# A nanobody against a Hymenobacter carboxypeptidase-like regulatory domain

Let's begin with a tryptophan, the only one in our target, sitting in a proline-rich loop near the end of the chain. The target is a carboxypeptidase-like regulatory domain-containing protein from Hymenobacter, and our binder is a nanobody. Every structure and binding effect here is a computed estimate that experiments would have to confirm.

Here is the target: MSPSMSQMNTFLLLLALVLSLGTAHGQPTRILTGRLLDDRLEVVPRANIYARDTILIGTTDLEGYFKLDVPVTTTTLHFTAIGYEVTTLKLSRECVNLEVLLLLASTHDFMSVRRVNRQEFKRFKHLPQLYQQAYEKGLFKSRAPCASPFFTNWVPRPANR

And here is the starting nanobody: QVQLVESGGGLVQAGGSLRLSCAASGFTILFNKMYWYRQAPGKEREWVAAINVYSGTTEYADSVKGRFTISRDNAKNTVYLQMNSLKPEDTAVYYCYVKREEEYWGQGTQVTVSA

The predicted pose of the binder on its target:
């Protein structure tokens, strides 16, 4: 009699069950984890996370953490919350810990295009400092994101000049 | 492929109203900030209005605030510009705009406001 043989059979059955559950999704997936903060380095709880087809694939918890199970073909994610600009990430194969900033929504009443762009450019120029501060405070695990966001916050210059 | 198609422009008397539409294809407007710009002859293209489509938050240039309203219909993937109390100074080609990885402009729609 051998308990190791019984434990082996149980382990193989559990492993087979896990593999069967993985194939129920119809295509290969991968796990992405991370944390969402705003541009004041405050957590953003209950934010919605969408994949390319506008499919809600996850939310952030009360501490801003998330865990996503996404098809390997997924190339973009959208992080959304009321009062914030949308942050869109372009995914890479190597980047699995996503440390993400949402920018507070801004208003630009009575401002020229040039003034708006100057203010939004300042916000963009400060992002590396925010990541560094988040790292120094132990809020992020890395000094810089491995997946860079698209920034849509500034008003474009006229194309016809 | 991203496309923006404006419609609804035309000739109107001062004090009148027009509603512009910008139909988007090749992407969902939901996750984007959408803009209206305009360009009068001999002038630089200027910003008119913006909407954060997800939140519904709107912004307006000072010259149109209180007269123009930007809105959206997510089901139709379309942004609108309701223009009321039109003035001759509002005469311009109106453009829909979005910035994603690249900038995308529509072809524009002419609005002419006669005195």

We number each chain sequentially, without an antibody scheme. Each step is compared with the parent sequence, the best design so far.

## The polar contacts and the patch around binder Phe31

We start with Lys33Tyr+Glu59Asp, which is expected to reduce affinity sharply. In the parent, binder Lys33 forms a salt bridge with target Glu85, and binder Glu59 hydrogen-bonds to target Thr107 and His108. Tyrosine removes a charge and aspartate shortens the reach, but the variant has no reliable pose to tell us which matters.

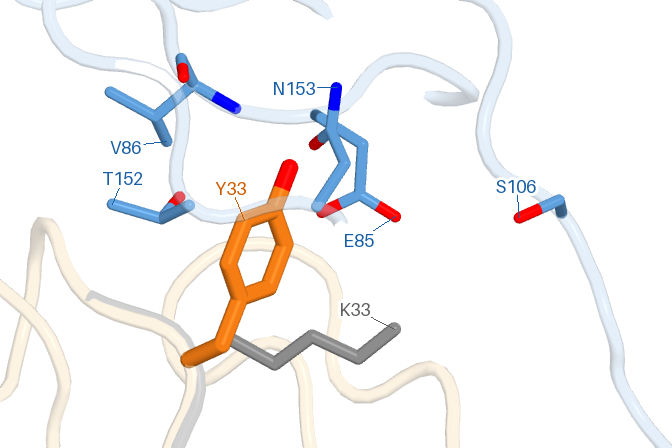
Lys33Tyr on the parent's pose, with the old side chain gray, the new one orange, and target residues including Glu85 blue. Throughout, dashed lines are the polar contacts of just the one model drawn; a bond that most other predictions lack is treated as absent in the text.

With Phe31Lys+Tyr97Phe, the modelled interface deteriorates badly. Binder Phe31, in CDR1, nestles against target Tyr50, His78, Thr80 and Val86, while binder Tyr97, in CDR3, meets target Pro156. The new placement is uncertain, though a charged lysine seems a poor replacement for a ring on that patch.

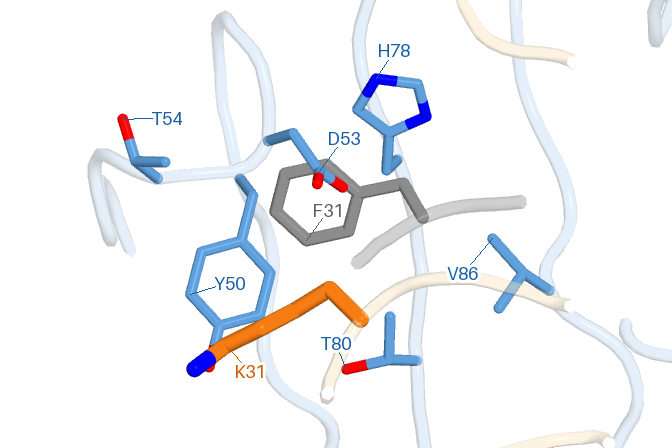
Phe31Lys among target Tyr50, His78, Thr80 and Val86.

Phe31Tyr+Glu103Pro underperforms heavily in silico. Binder Glu103 only grazes target Arg157 beforehand, and no dependable complex emerges afterwards. The added hydroxyl might crowd the patch around binder position 31, or proline might distort CDR3.

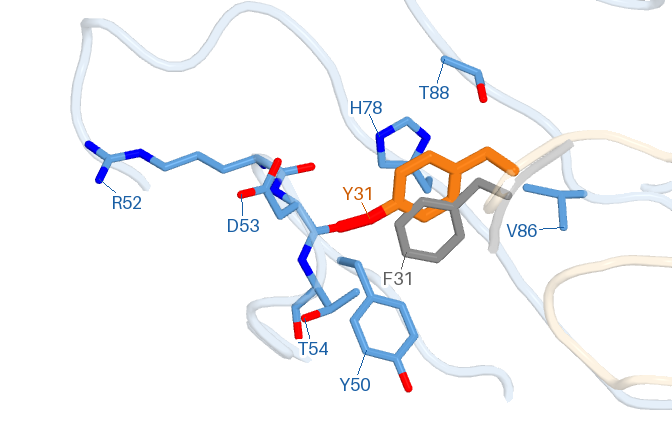
Phe31Tyr beside target Tyr50, His78 and Val86.

## Around target Trp154

Next comes Leu30Tyr+Asn32Thr+Glu59Asp, and the modelled interface improves greatly. Binder Tyr30 reaches target Thr54, where leucine had no steady partner, and position 32 stays unengaged. In CDR2, residue 59 trades target Thr107 and His108 for packing and a hydrogen bond with Trp154.

The pose shifts as well. Binder Tyr35 gains target Val155 and the Asn153 backbone, binder Ala50 meets target Trp154, and binder Lys33 leaves target Glu85. A closer fit to the tryptophan loop may explain the gain, though no single substitution can claim it. All three enter the parent sequence.

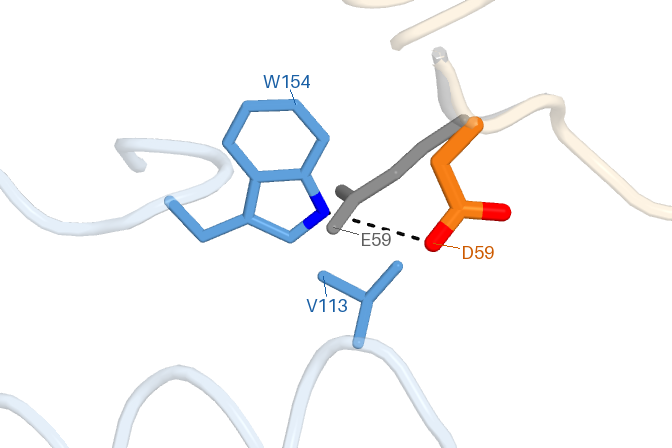
Glu59Asp near target Val113 and Trp154, with the old binder laid onto the new pose.

Lys33Asn+Asn52Asp+Tyr97Arg is expected to reduce affinity substantially. In our new parent, binder Lys33 pairs with target Glu120 and joins binder Asn52 against the tryptophan, while binder Tyr97 lies on target Pro156 and Pro158. The variant cannot be placed reliably, but removing a positive charge and adding a negative one near target glutamates plausibly hurts.

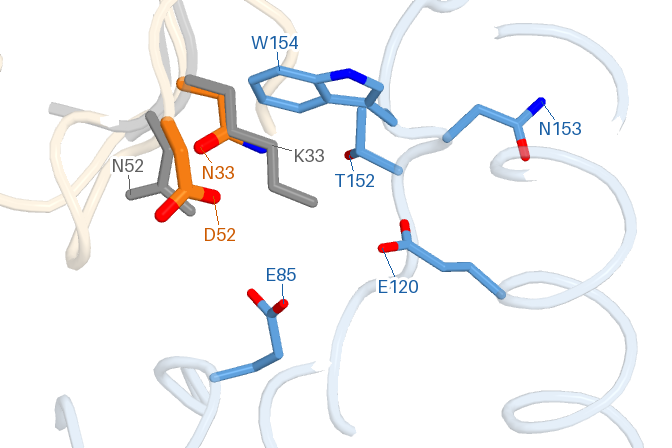
Lys33Asn+Asn52Asp on the parent's pose, near target Glu85, Glu120 and Trp154.

Ala50Ile+Asn52Gly, both in CDR2, underperforms markedly in silico. Isoleucine still touches target Trp154, but glycine gives up that contact. Binder Asp59 also loses its hydrogen bond there, and binder Tyr30 and Phe31 leave target Thr54, suggesting a disturbance that spreads to CDR1.

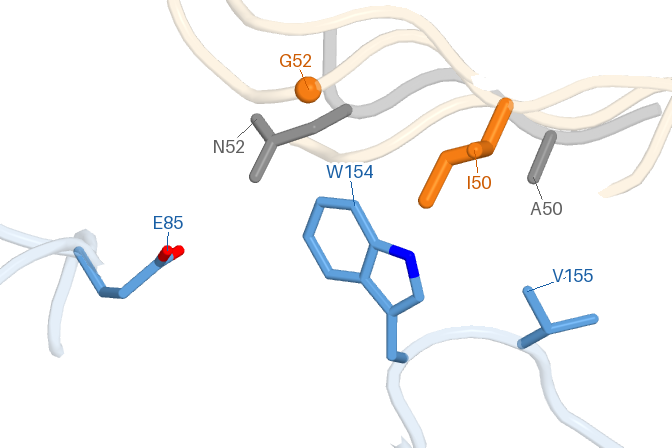
Ala50Ile+Asn52Gly beside target Glu85, Trp154 and Val155.

After Phe31Arg+Ala50Trp+Asn52Arg, the modelled interface deteriorates severely. The binder loses its well-packed CDR1 ring, and two small residues against target Trp154 become bulky. Crowding is a reasonable guess, although we have no trustworthy pose to check.

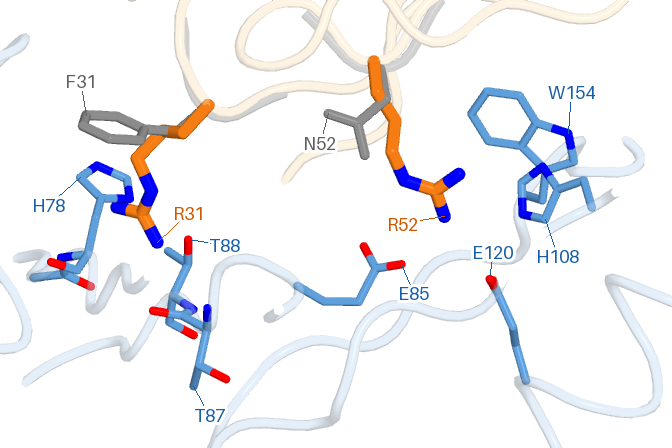
Phe31Arg+Asn52Arg on the parent's pose, with target His78, Glu85, Glu120 and Trp154.

## CDR3 and target Lys90

Tyr30Gln+Lys99Arg+Glu101Gly is expected to reduce affinity greatly. In the parent, binder Tyr30 touches target Thr54, binder Lys99 touches target Thr152, and binder Glu101 pairs with target Lys90 while resting on Phe150. The new arrangement is unresolved, but glycine cannot keep that salt bridge and may loosen CDR3.

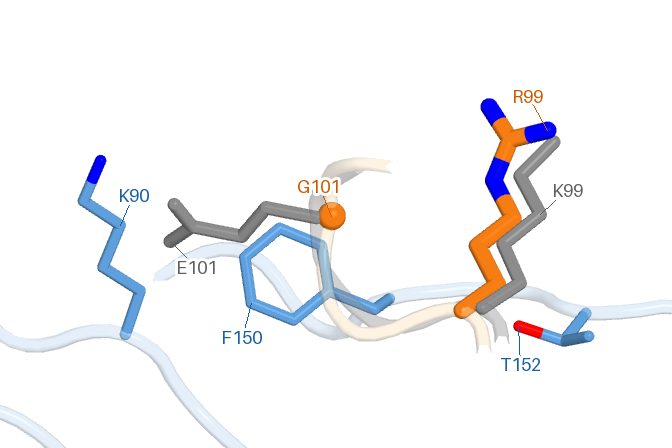
Glu101Gly+Lys99Arg on the parent's pose, near target Lys90, Phe150 and Thr152.

## Where CDR2 and CDR1 meet the target

Now take Ile51Val+Asn52Lys, which is expected to enhance affinity. Binder position 51 only skims target Trp154, before and after. Lys52 keeps asparagine's packing on that ring and adds salt bridges to target Glu85 and Glu120, plus a hydrogen bond to His108. Lysine seems well suited, with a hydrocarbon stem for the ring and a charged tip for the acids, though it is not tested alone.

Elsewhere, binder Lys33 gains a hydrogen bond to target Thr152 and binder Tyr54 reaches target Ala81, while the tryptophan loses packing from binder Thr57 and its hydrogen bond with Asp59. Both substitutions join the parent sequence.

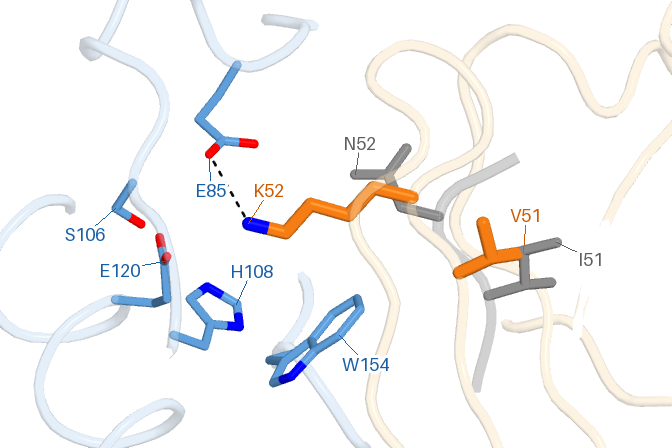
Asn52Lys+Ile51Val with target Glu85, His108, Glu120 and Trp154.

Phe27Asn+Thr28Tyr+Arg100Thr underperforms by a wide margin in silico. Binder position 27 stays peripheral, Tyr28 keeps target Thr54 but leaves Asp53, and binder Thr100 now hydrogen-bonds to that aspartate. The pose shifts, pulling binder Phe31 off target Tyr50, His78 and Thr80. Fresh contacts from binder Tyr30, Thr32 and Thr57 apparently cannot compensate.

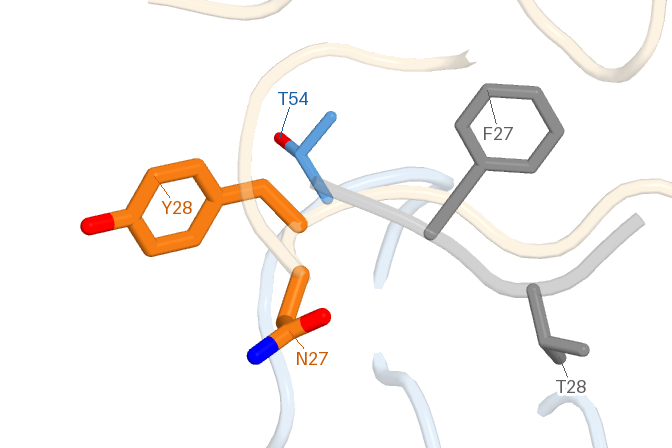
Thr28Tyr+Phe27Asn near target Thr54, with the old binder laid onto the new pose.

With Lys52Asn+Tyr54Trp+Asp59Glu, the modelled interface deteriorates sharply. Binder Asn52 hydrogen-bonds to target Glu85, but the salt bridges are gone. Binder Trp54 still covers target Thr80, Ala81 and Val86, yet lacks tyrosine's hydrogen bond to the Ile82 backbone. These losses seem to outweigh the new bond from binder Glu59 to target His108.

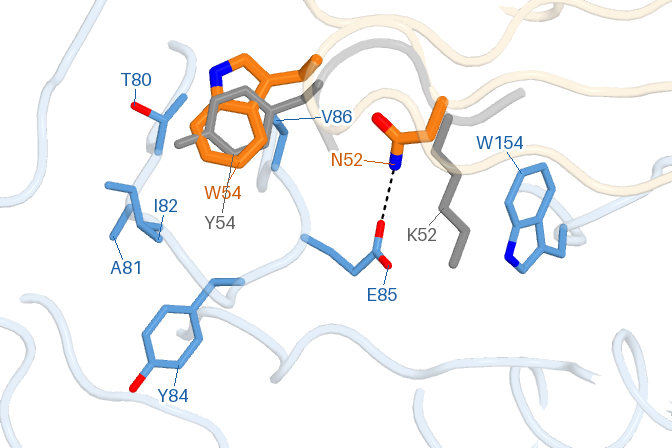
Tyr54Trp+Lys52Asn among target Thr80, Ile82, Glu85 and Trp154.

Val51Ile+Lys52Ser+Glu101Gly is expected to reduce affinity steeply. No credible pose results, but serine and glycine cannot supply the parent's salt bridges to target Glu85, Glu120 and Lys90. That looks a likelier cause than restoring isoleucine at a position that hardly meets the target.

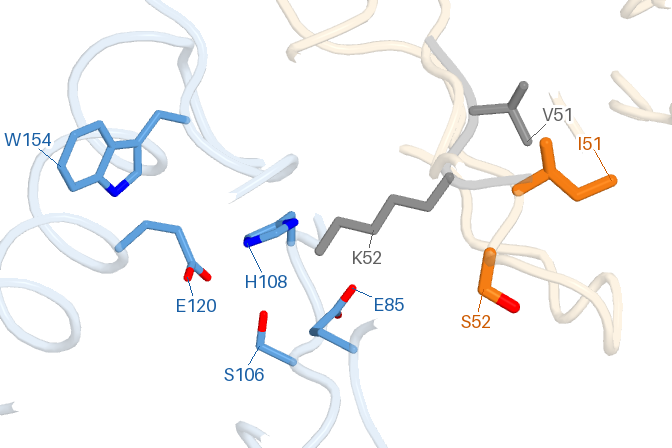
Lys52Ser+Val51Ile near target Glu85, Glu120 and Trp154.

In silico, Thr28Ser+Val51Ile+Lys52Asn strongly underperforms. Binder Ser28 gains a backbone hydrogen bond to target Asp53 but leaves Thr54. Binder Asn52 retains only the tryptophan packing, and binder Lys33, Tyr35 and Tyr54 also shed contacts. Since binder Glu101 is unchanged here, suspicion falls more squarely on the missing lysine.

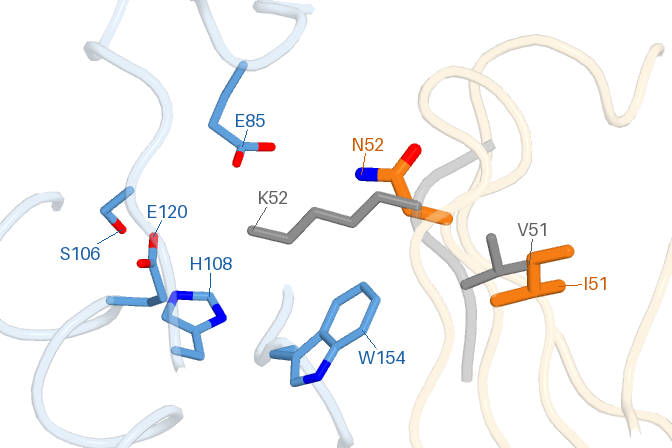
Lys52Asn+Val51Ile beside target Glu85, His108, Glu120 and Trp154.

For Tyr30Asn+Lys52His+Arg100Val, the modelled interface deteriorates greatly. Binder Tyr30 and Arg100 make only glancing contacts in the parent, and the variant's position is uncertain. Histidine, shorter than lysine and mostly neutral, probably cannot bridge target Glu85 and Glu120.

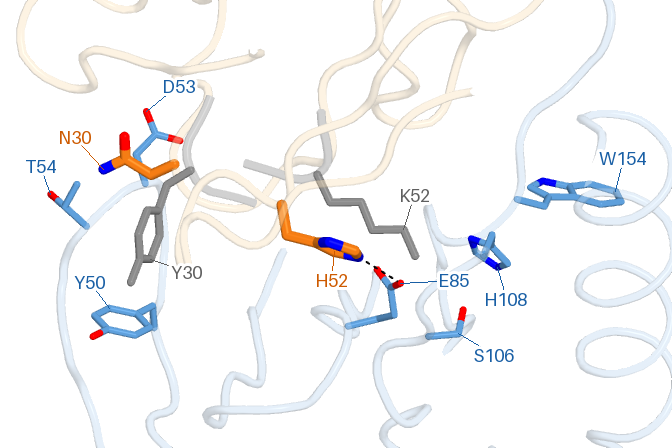
Lys52His+Tyr30Asn with target Tyr50, Thr54, Glu85 and Trp154.

## The tip and flank of CDR2

Thr28Ser+Tyr54Val is expected to reduce affinity, though less drastically. Binder Ser28 keeps target Asp53 and loses Thr54. Binder Val54 reaches only target Val86, giving up Thr80, Ala81 and the hydrogen bond to Ile82. Both smaller side chains cover less surface, so either may contribute.

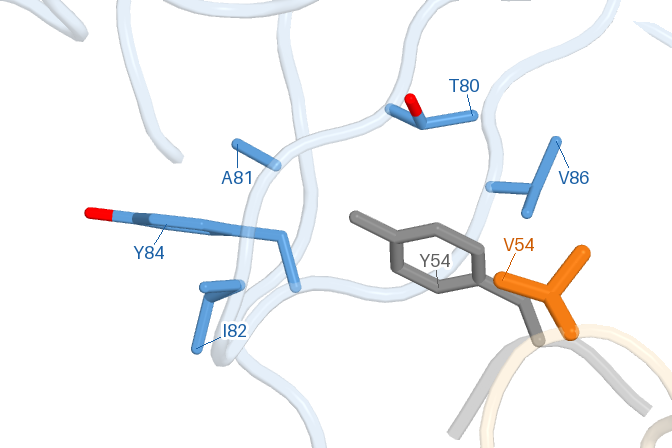
Tyr54Val among target Thr80, Ala81, Ile82 and Val86.

Thr57Val+Thr58Val+Glu102Asp leaves predicted affinity about the same. Binder positions 57 and 58 brush target Trp154 either way, with Val57 also skimming target Ser106 and Thr107, and binder position 102 has no steady partner. These margins appear to tolerate similarly sized replacements, and the parent sequence stays.

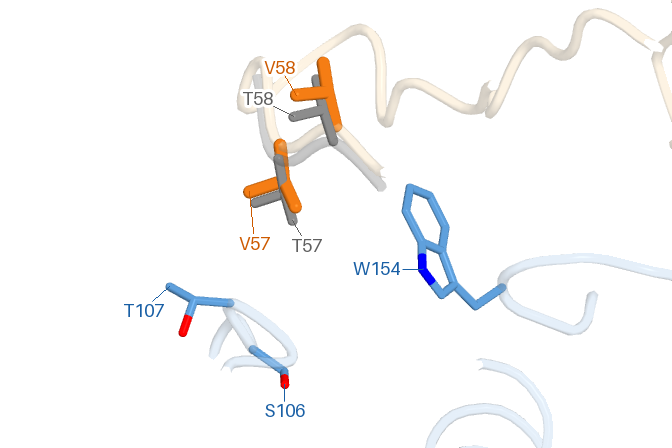
Thr57Val+Thr58Val near target Ser106, Thr107 and Trp154.

## The whole interface

Our best design carries Leu30Tyr+Asn32Thr+Ile51Val+Asn52Lys+Glu59Asp. It far outperforms the start in silico, and its interface is predicted with confidence.

Here is its sequence: QVQLVESGGGLVQAGGSLRLSCAASGFTIYFTKMYWYRQAPGKEREWVAAVKVYSGTTDYADSVKGRFTISRDNAKNTVYLQMNSLKPEDTAVYYCYVKREEEYWGQGTQVTVSA

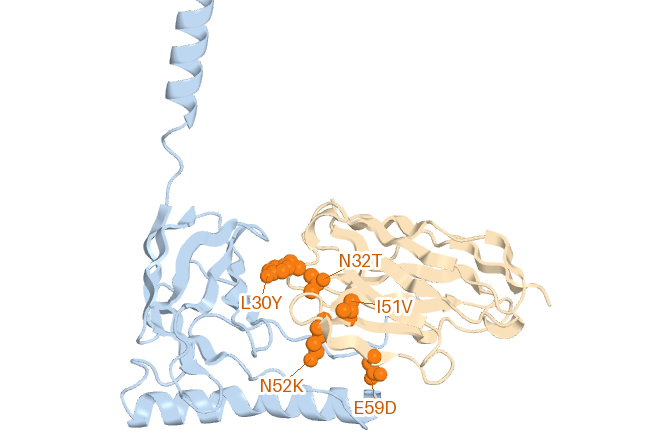
The whole complex, with the target pale blue, the binder pale orange, and side chains that differ from the start as orange spheres.

So what does this target want? Substitutions always come in groups here, so preferences at single positions are inferences. The predictions favor surrounding target Trp154 with binder Lys33, Tyr35, a small Ala50, Lys52 and Asp59, while binder aromatics Tyr37, Trp47, Tyr97 and Trp105 line the adjoining stretch from target Val155 to Pro158.

They also favor matched charges: a long, positive lysine at binder position 52 for target Glu85 and Glu120, and glutamate at binder position 101 for target Lys90. On the strand surface around target Thr80 and Val86, they favor the rings of binder Phe31 and Tyr54, the latter also hydrogen-bonding to the target backbone.

What the predictions disfavor is replacing those rings, removing those charges, or adding bulk at binder position 50, at least in the combinations tried. The room for variation appears to lie at the edges, at binder positions 57, 58 and 102.